Side-chain changes in a minibinder against the protease Prp

The starting design is a 64-residue minibinder that lays two helices and its N-terminal loop against a largely helical face of Prp, a ribosomal processing cysteine protease from unclassified Bacillota. All structures and binding outcomes here are computed, not measured.

Target: MITLRVWRDAGANVVRYRLNGHSPSGEAGNNVVCAAVSALAIATANGLEAVVGATVTAKSGPGCLDCEVVWPTRADAGADASSEGIRLRAQAVLDTMLLGMQSISQEHPHDLKVIDEWNAGK

Starting design: MFSKLSAAELFRLAYGLIFALRSGDEELGDLAVEVLDLFMSPDASEEEVQEAYDAFARLYRERQ

The two are predicted to dock like this:
Amino acid sequence: MITLRVWRDAGANVVRYRLNGHSPSGEAGNNVVCAAVSALAIATANGLEAVVGATVTAKSGPGCLDCEVVWPTRADAGADASSEGIRLRAQAVLDTMLLGMQSISQEHPHDLKVIDEWNAGK
Amino acid sequence: MFSKLSAAELFRLAYGLIFALRSGDEELGDLAVEVLDLFMSPDASEEEVQEAYDAFARLYRERQ
């Protein structure tokens, strides 16, 4: 069982996600499901930084990936309009990742569980 | 941050895995899993990962 946990800010924007149970070394269940979920989560983290230009804190360990997006604030120098563009593009990438994860979870409910504590109705 | 493959290559890998799941293509799925395993391995060189990715990408292109 792979678990994707998602955290949102007050505006319902995804600001962090954590993937647990995605070990390449013999997880129970479907290895391809585990790999798909892992690849999507890793690609998203890289895309946020390399494509969007967002500041991303990503930590990985045995069966755990934790990615947090650090938003520039109004106090950041020269960044107000640029920050909004980065935020909007980052949300599009994160929402796209979440749609893909939800689709995998719907087709493989015993392999992936998505936990979105701010929005229980997903 | 995960530097052995570009973001674009990682997204291609993810889409290939999803495609293999839906189509039941075990050969493509196994090859894509191998790429991810190498990518995540601290011992795999960038060359080893890239070579495995290129083999996956070639097969994925043939299956579309």

Along the binder's first helix, L10, F11, A14, L17 and L21 follow a nonpolar strip of the target from A43 back to V32. Binder I18 meets target I104, while binder R22 hydrogen-bonds to target S103 and forms a salt bridge with E107. The second helix sets V33, L36, F39 and M40 along the same strip, and in the loop F2 lies against target I42, N46, S60 and L65. Each mutant is made from, and compared with, the best design so far, called the reference.

The first mutant, A7M, scores below the starting design. Alanine in the first helix rests on target N46. With the longer methionine, the model finds no reliable bound arrangement, so contacts cannot explain the drop.

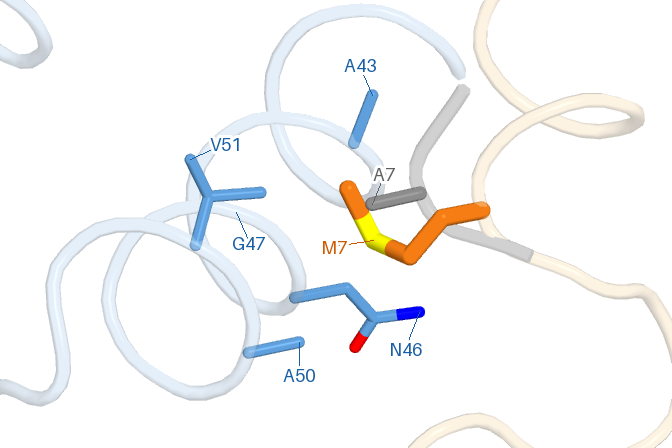
A7M near target N46, G47 and V51, with the old side chain gray, the new one orange and target residues blue. Throughout, dashed lines are the polar contacts of just the one model drawn; the text counts only contacts that most of the models share.

Changing F2H and L21H together is expected to reduce affinity. Binder F2 holds the loop against the target, and L21 covers target V32 and V33. Histidine is probably too polar for one or both sites, but the mutant's placement is uncertain and neither change can be singled out.

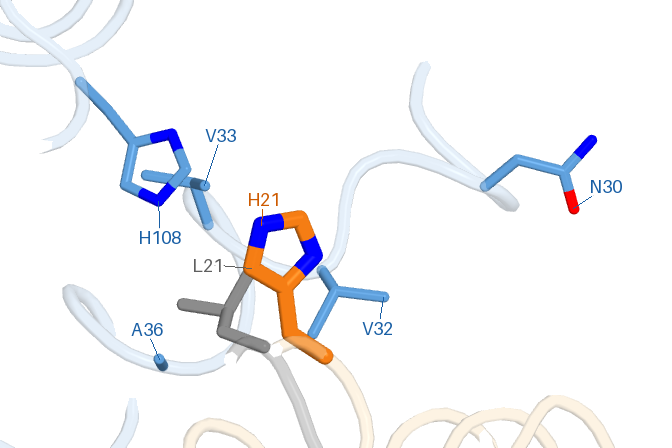
L21H beside target V32, V33 and H108.

The pair L10W and L21N also scores below the reference, with no dependable model of the complex. Tryptophan may crowd target I42 and A43, where binder L10 sits, while asparagine may be a poor partner for the target's valines.

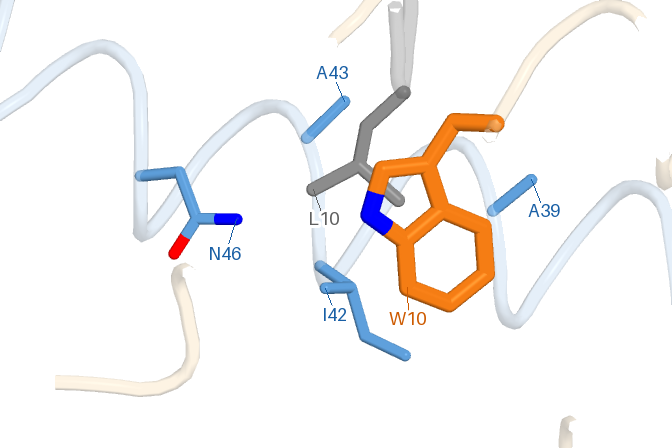
L10W with target A39, I42, A43 and N46.

Y15F leaves the score about where it was and is not kept. Neither ring touches the target consistently in this design, which may be why removing the hydroxyl matters little.

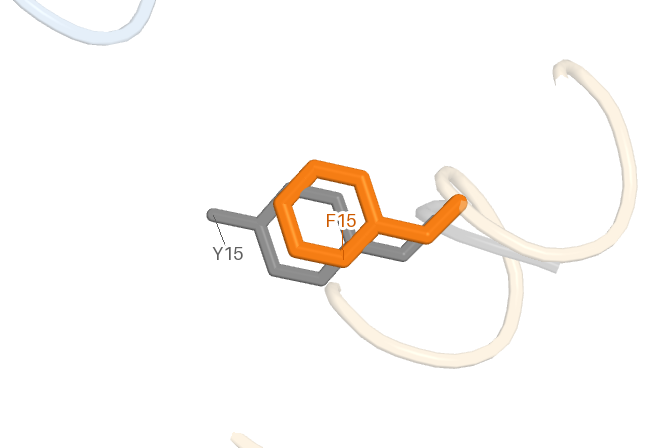
Y15F, with no target residue close enough to be drawn.

L21A is expected to reduce affinity. Trimming the leucine removes the branch that reaches target V32 and V33, and the binder's position becomes uncertain. Being nonpolar is apparently not enough here without sufficient reach.

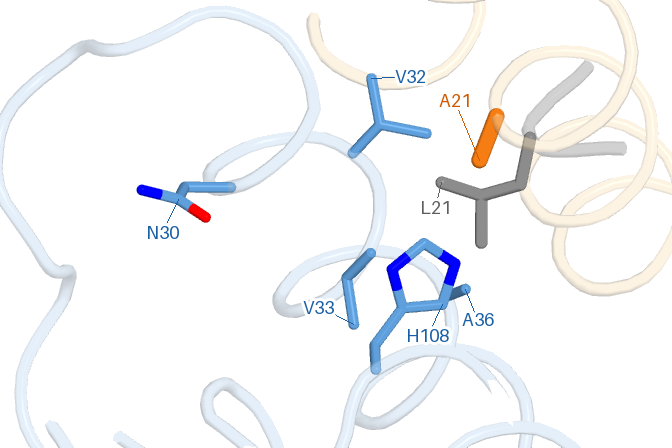
L21A near target V32, V33 and A36.

L36F, in the second helix, scores above the starting design and becomes the reference. Leucine contacts only target A35, whereas phenylalanine also covers S38, A39 and I42. The target's small alanine and serine side chains probably leave a shallow surface that a flat ring fills better.

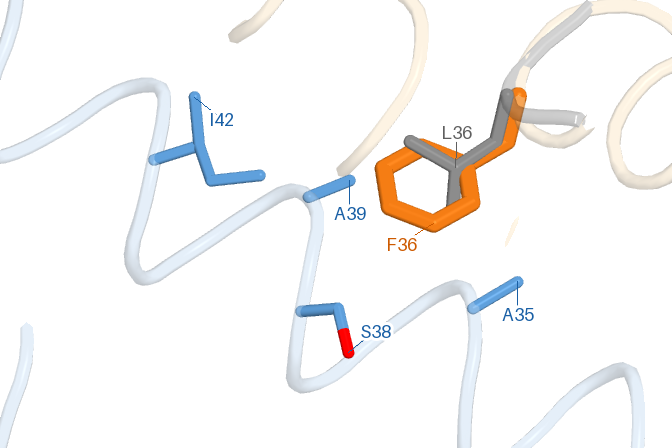
L36F against target A35, S38, A39 and I42.

Combining A7M with L17I scores about level with the reference, so neither is kept. Binder M7 trades target N46 for A43, G47, V51 and V93, while I17 retains the leucine's partners, target V32, A35 and A36. Binder F11 and Y15 gain packing, but F2 loses target S60 and L21 loses target V33. Gains and losses may cancel.

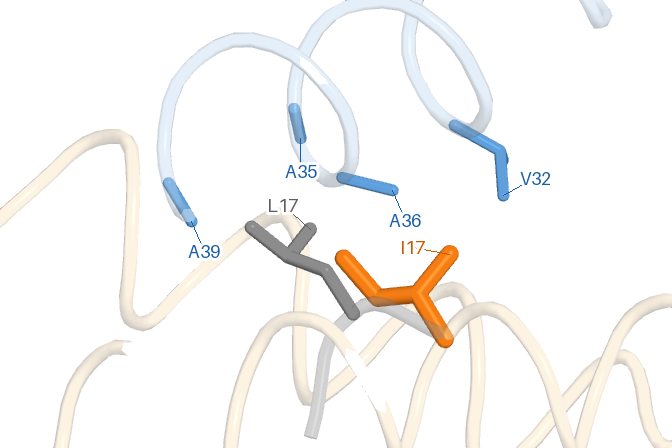
L17I beside target V32, A35, A36 and A39.

F39D scores far above the reference and is carried forward with L36F. The second-helix phenylalanine leans on target I42, but the aspartate has no lasting target contact. Meanwhile the binder's loop rearranges: M1 takes over from F2 both the packing against target I42 and the backbone hydrogen bond to N46, gaining target S60 and leaving A45. Removing the ring may let the loop settle better, since nothing points to a direct role for the new charge.

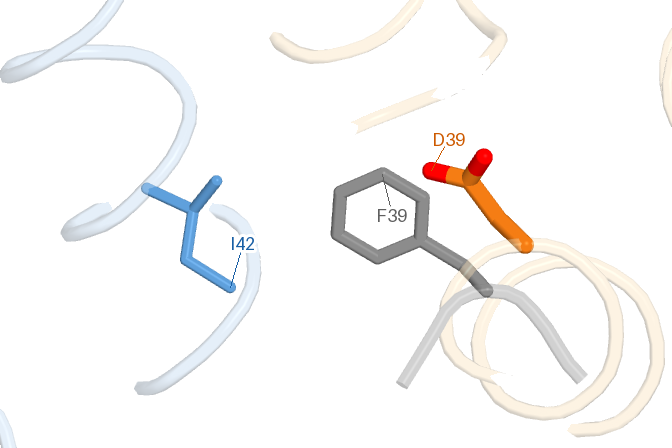
F39D next to target I42.

Together, Y15F and E34R are expected to reduce affinity sharply. Binder Y15 now touches target L40, a contact that phenylalanine loses, while position 34 in the second helix has no steady partner with either charge. In the loop, M1 gives up target I42, S60 and L65 as F2 moves onto A58, S60 and L65. Either the missing hydroxyl or the charge reversal could be responsible.

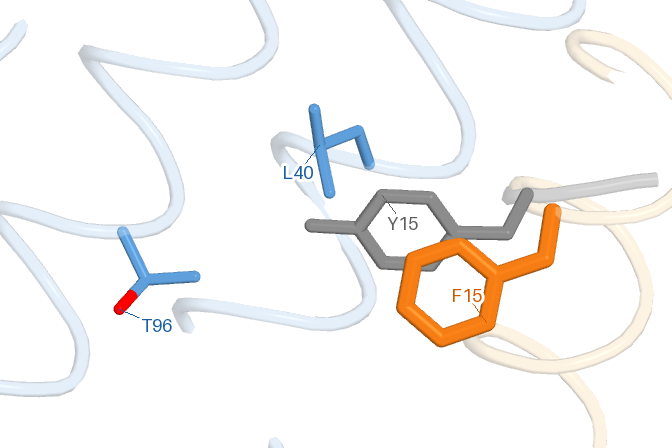
Y15F near target L40 and T96.

L17I on its own scores far below the reference. Isoleucine keeps target A35 and A36 and adds V32, and binder F2 and Y15 gain contacts, although M1 loses target S60. These contacts do not explain so large a fall. One possibility is that isoleucine, which branches next to the backbone, sits less comfortably in this helix.

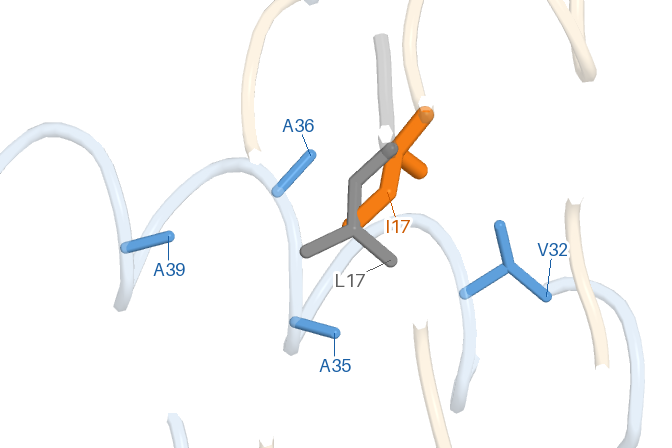
L17I with target V32, A35, A36 and A39.

A14G makes little difference to the score, and the reference stands. Alanine nestles against target A39 and L40, whereas glycine only grazes them and A36. Binder F11 gains target V93, and Y15 gains packing and a hydrogen bond to the backbone of target T96, perhaps offsetting the lost methyl group.

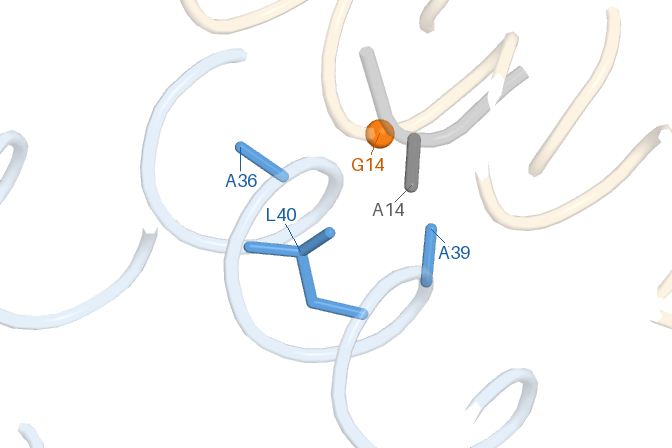
A14G facing target A36, A39 and L40.

With G29W, the score falls far below the reference. This second-helix glycine just brushes target V32, and the tryptophan mutant cannot be placed reliably. There is probably too little room for so large a ring.

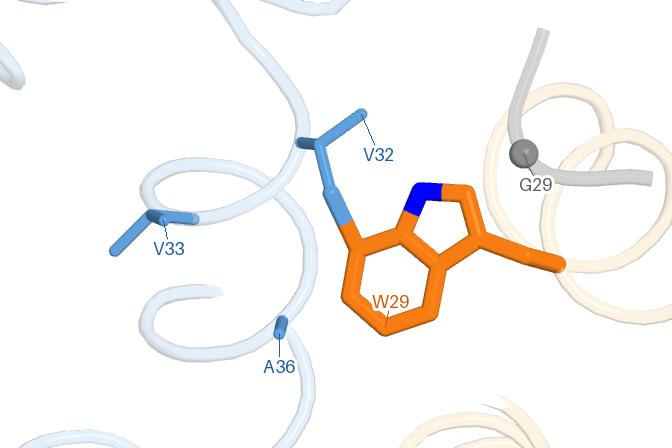
G29W near target V32, V33 and A36.

L21F is expected to reduce affinity greatly. The leucine's fit against target V32 and V33 gives way to an ill-defined complex. Since alanine also lowers the score, the site seems to prefer a medium-sized aliphatic side chain.

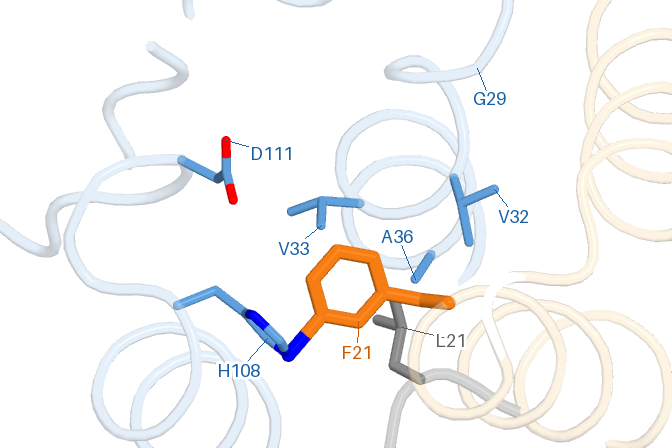
L21F among target V32, V33, A36 and H108.

The double change F11W and A14F scores far below the reference and yields no trustworthy structure. Binder F11 lies on target L40, A43 and T44, with binder A14 close against target A39 and L40. Enlarging both may hold the helices apart, though the share of each is unknown.

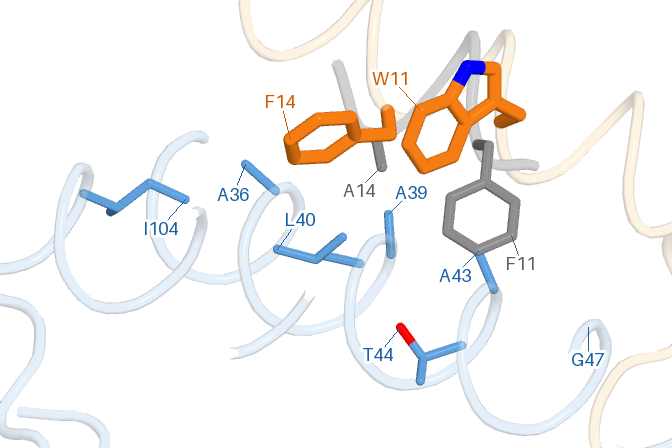
A14F and F11W with target A39, L40, A43 and T44.

Pairing F11A with L21A is expected to reduce affinity by a wide margin. The changes strip away the ring on target L40, A43 and T44 and the branch on V32 and V33, and no clear binding mode remains. Lost nonpolar packing is the likely cause, but the effect of F11A is not isolated.

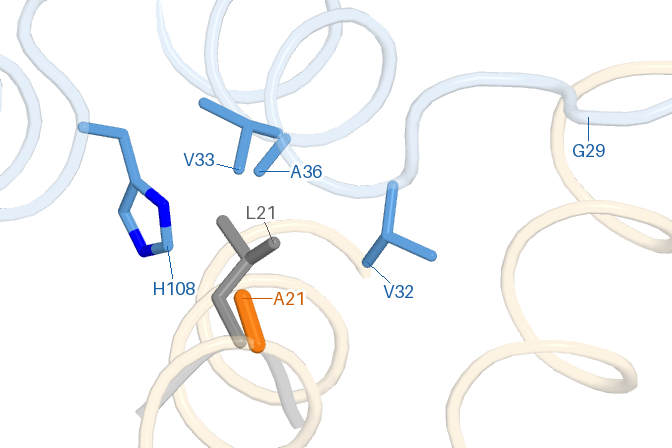
L21A beside target V32, V33 and H108.

F11M scores below the reference. Methionine holds on to target L40 and A43 but misses T44, and binder M1 loses target S60. A flexible chain seems to cover this patch less well than a broad, rigid ring.

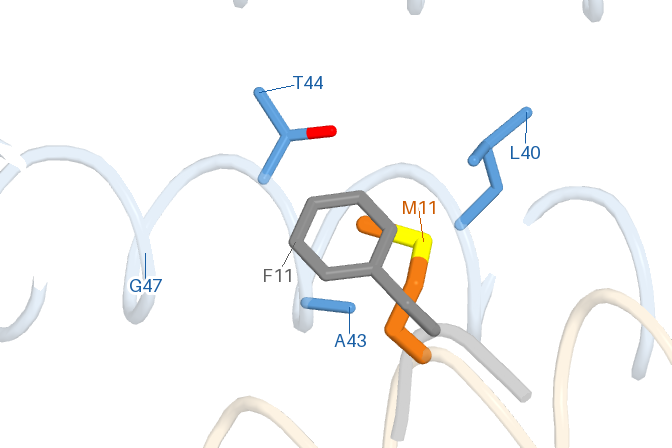
F11M against target L40, A43, T44 and G47.

The reversion F36L scores far below the reference. Without the ring spanning target A35, S38, A39 and I42, the model no longer settles on a placement. This supports the value of F36, which may matter even more once the neighbouring binder F39 is gone.

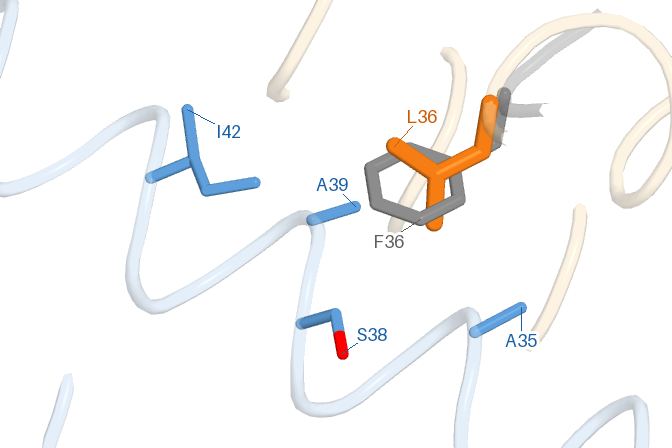
F36L with target A35, S38, A39 and I42.

A7M and A14G together are expected to enhance affinity, and both are kept. Binder M7 leaves target N46 to reach A43, G47, V51 and V93, while G14 only skims target A36, A39 and L40. Binder F11 gains target V93, T96 and M97. Because A14G alone is neutral on the same reference, methionine appears to supply the gain, though it may depend on glycine letting the helix sit closer. A7M alone lowers the starting design's score, so its value seems to depend on its surroundings.

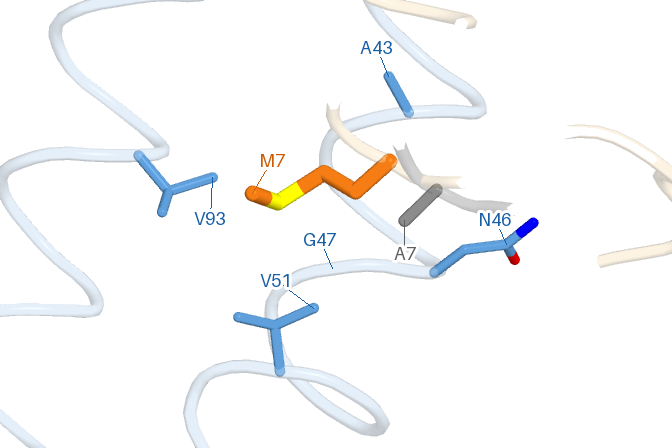
A7M among target A43, N46, G47, V51 and V93.

The best design carries A7M, A14G, L36F and F39D. It scores far above the start, and its interface is predicted with confidence.

Final design: MFSKLSMAELFRLGYGLIFALRSGDEELGDLAVEVFDLDMSPDASEEEVQEAYDAFARLYRERQ

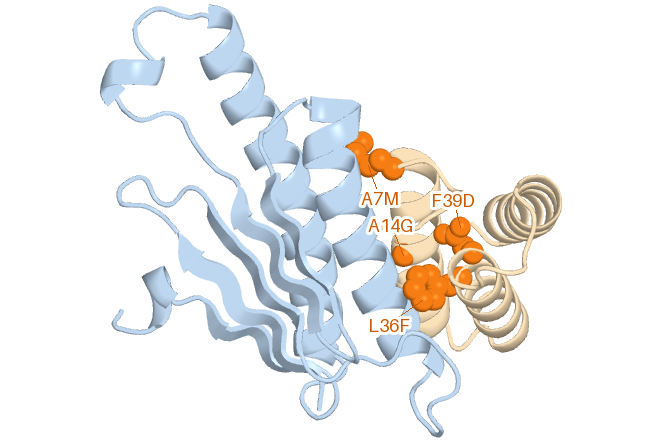
The final complex, with the target pale blue, the binder pale orange and side chains that differ from the start as orange spheres.

The predictions favor a binder that covers the target's strip from V32 to T44 with nonpolar side chains of well-matched size. On the binder, that means phenylalanine at 36 and 11, and leucine at 17 and 21. Positions 14 and 29 are best kept small, and methionine at 7, reaching toward target V51 and V93, is favored alongside G14, F36 and D39. Aspartate is preferred to phenylalanine at 39, possibly through its effect on the loop. Binder Y15 and R22 supply modelled hydrogen bonds, the first to the backbone of target T96 and G100 and the second to target S103, though their separate worth is not established. The changes to avoid are added bulk where the helices approach closely, isoleucine at 17, loss of the ring at 11 or 36, and smaller, aromatic or probably polar replacements for L21.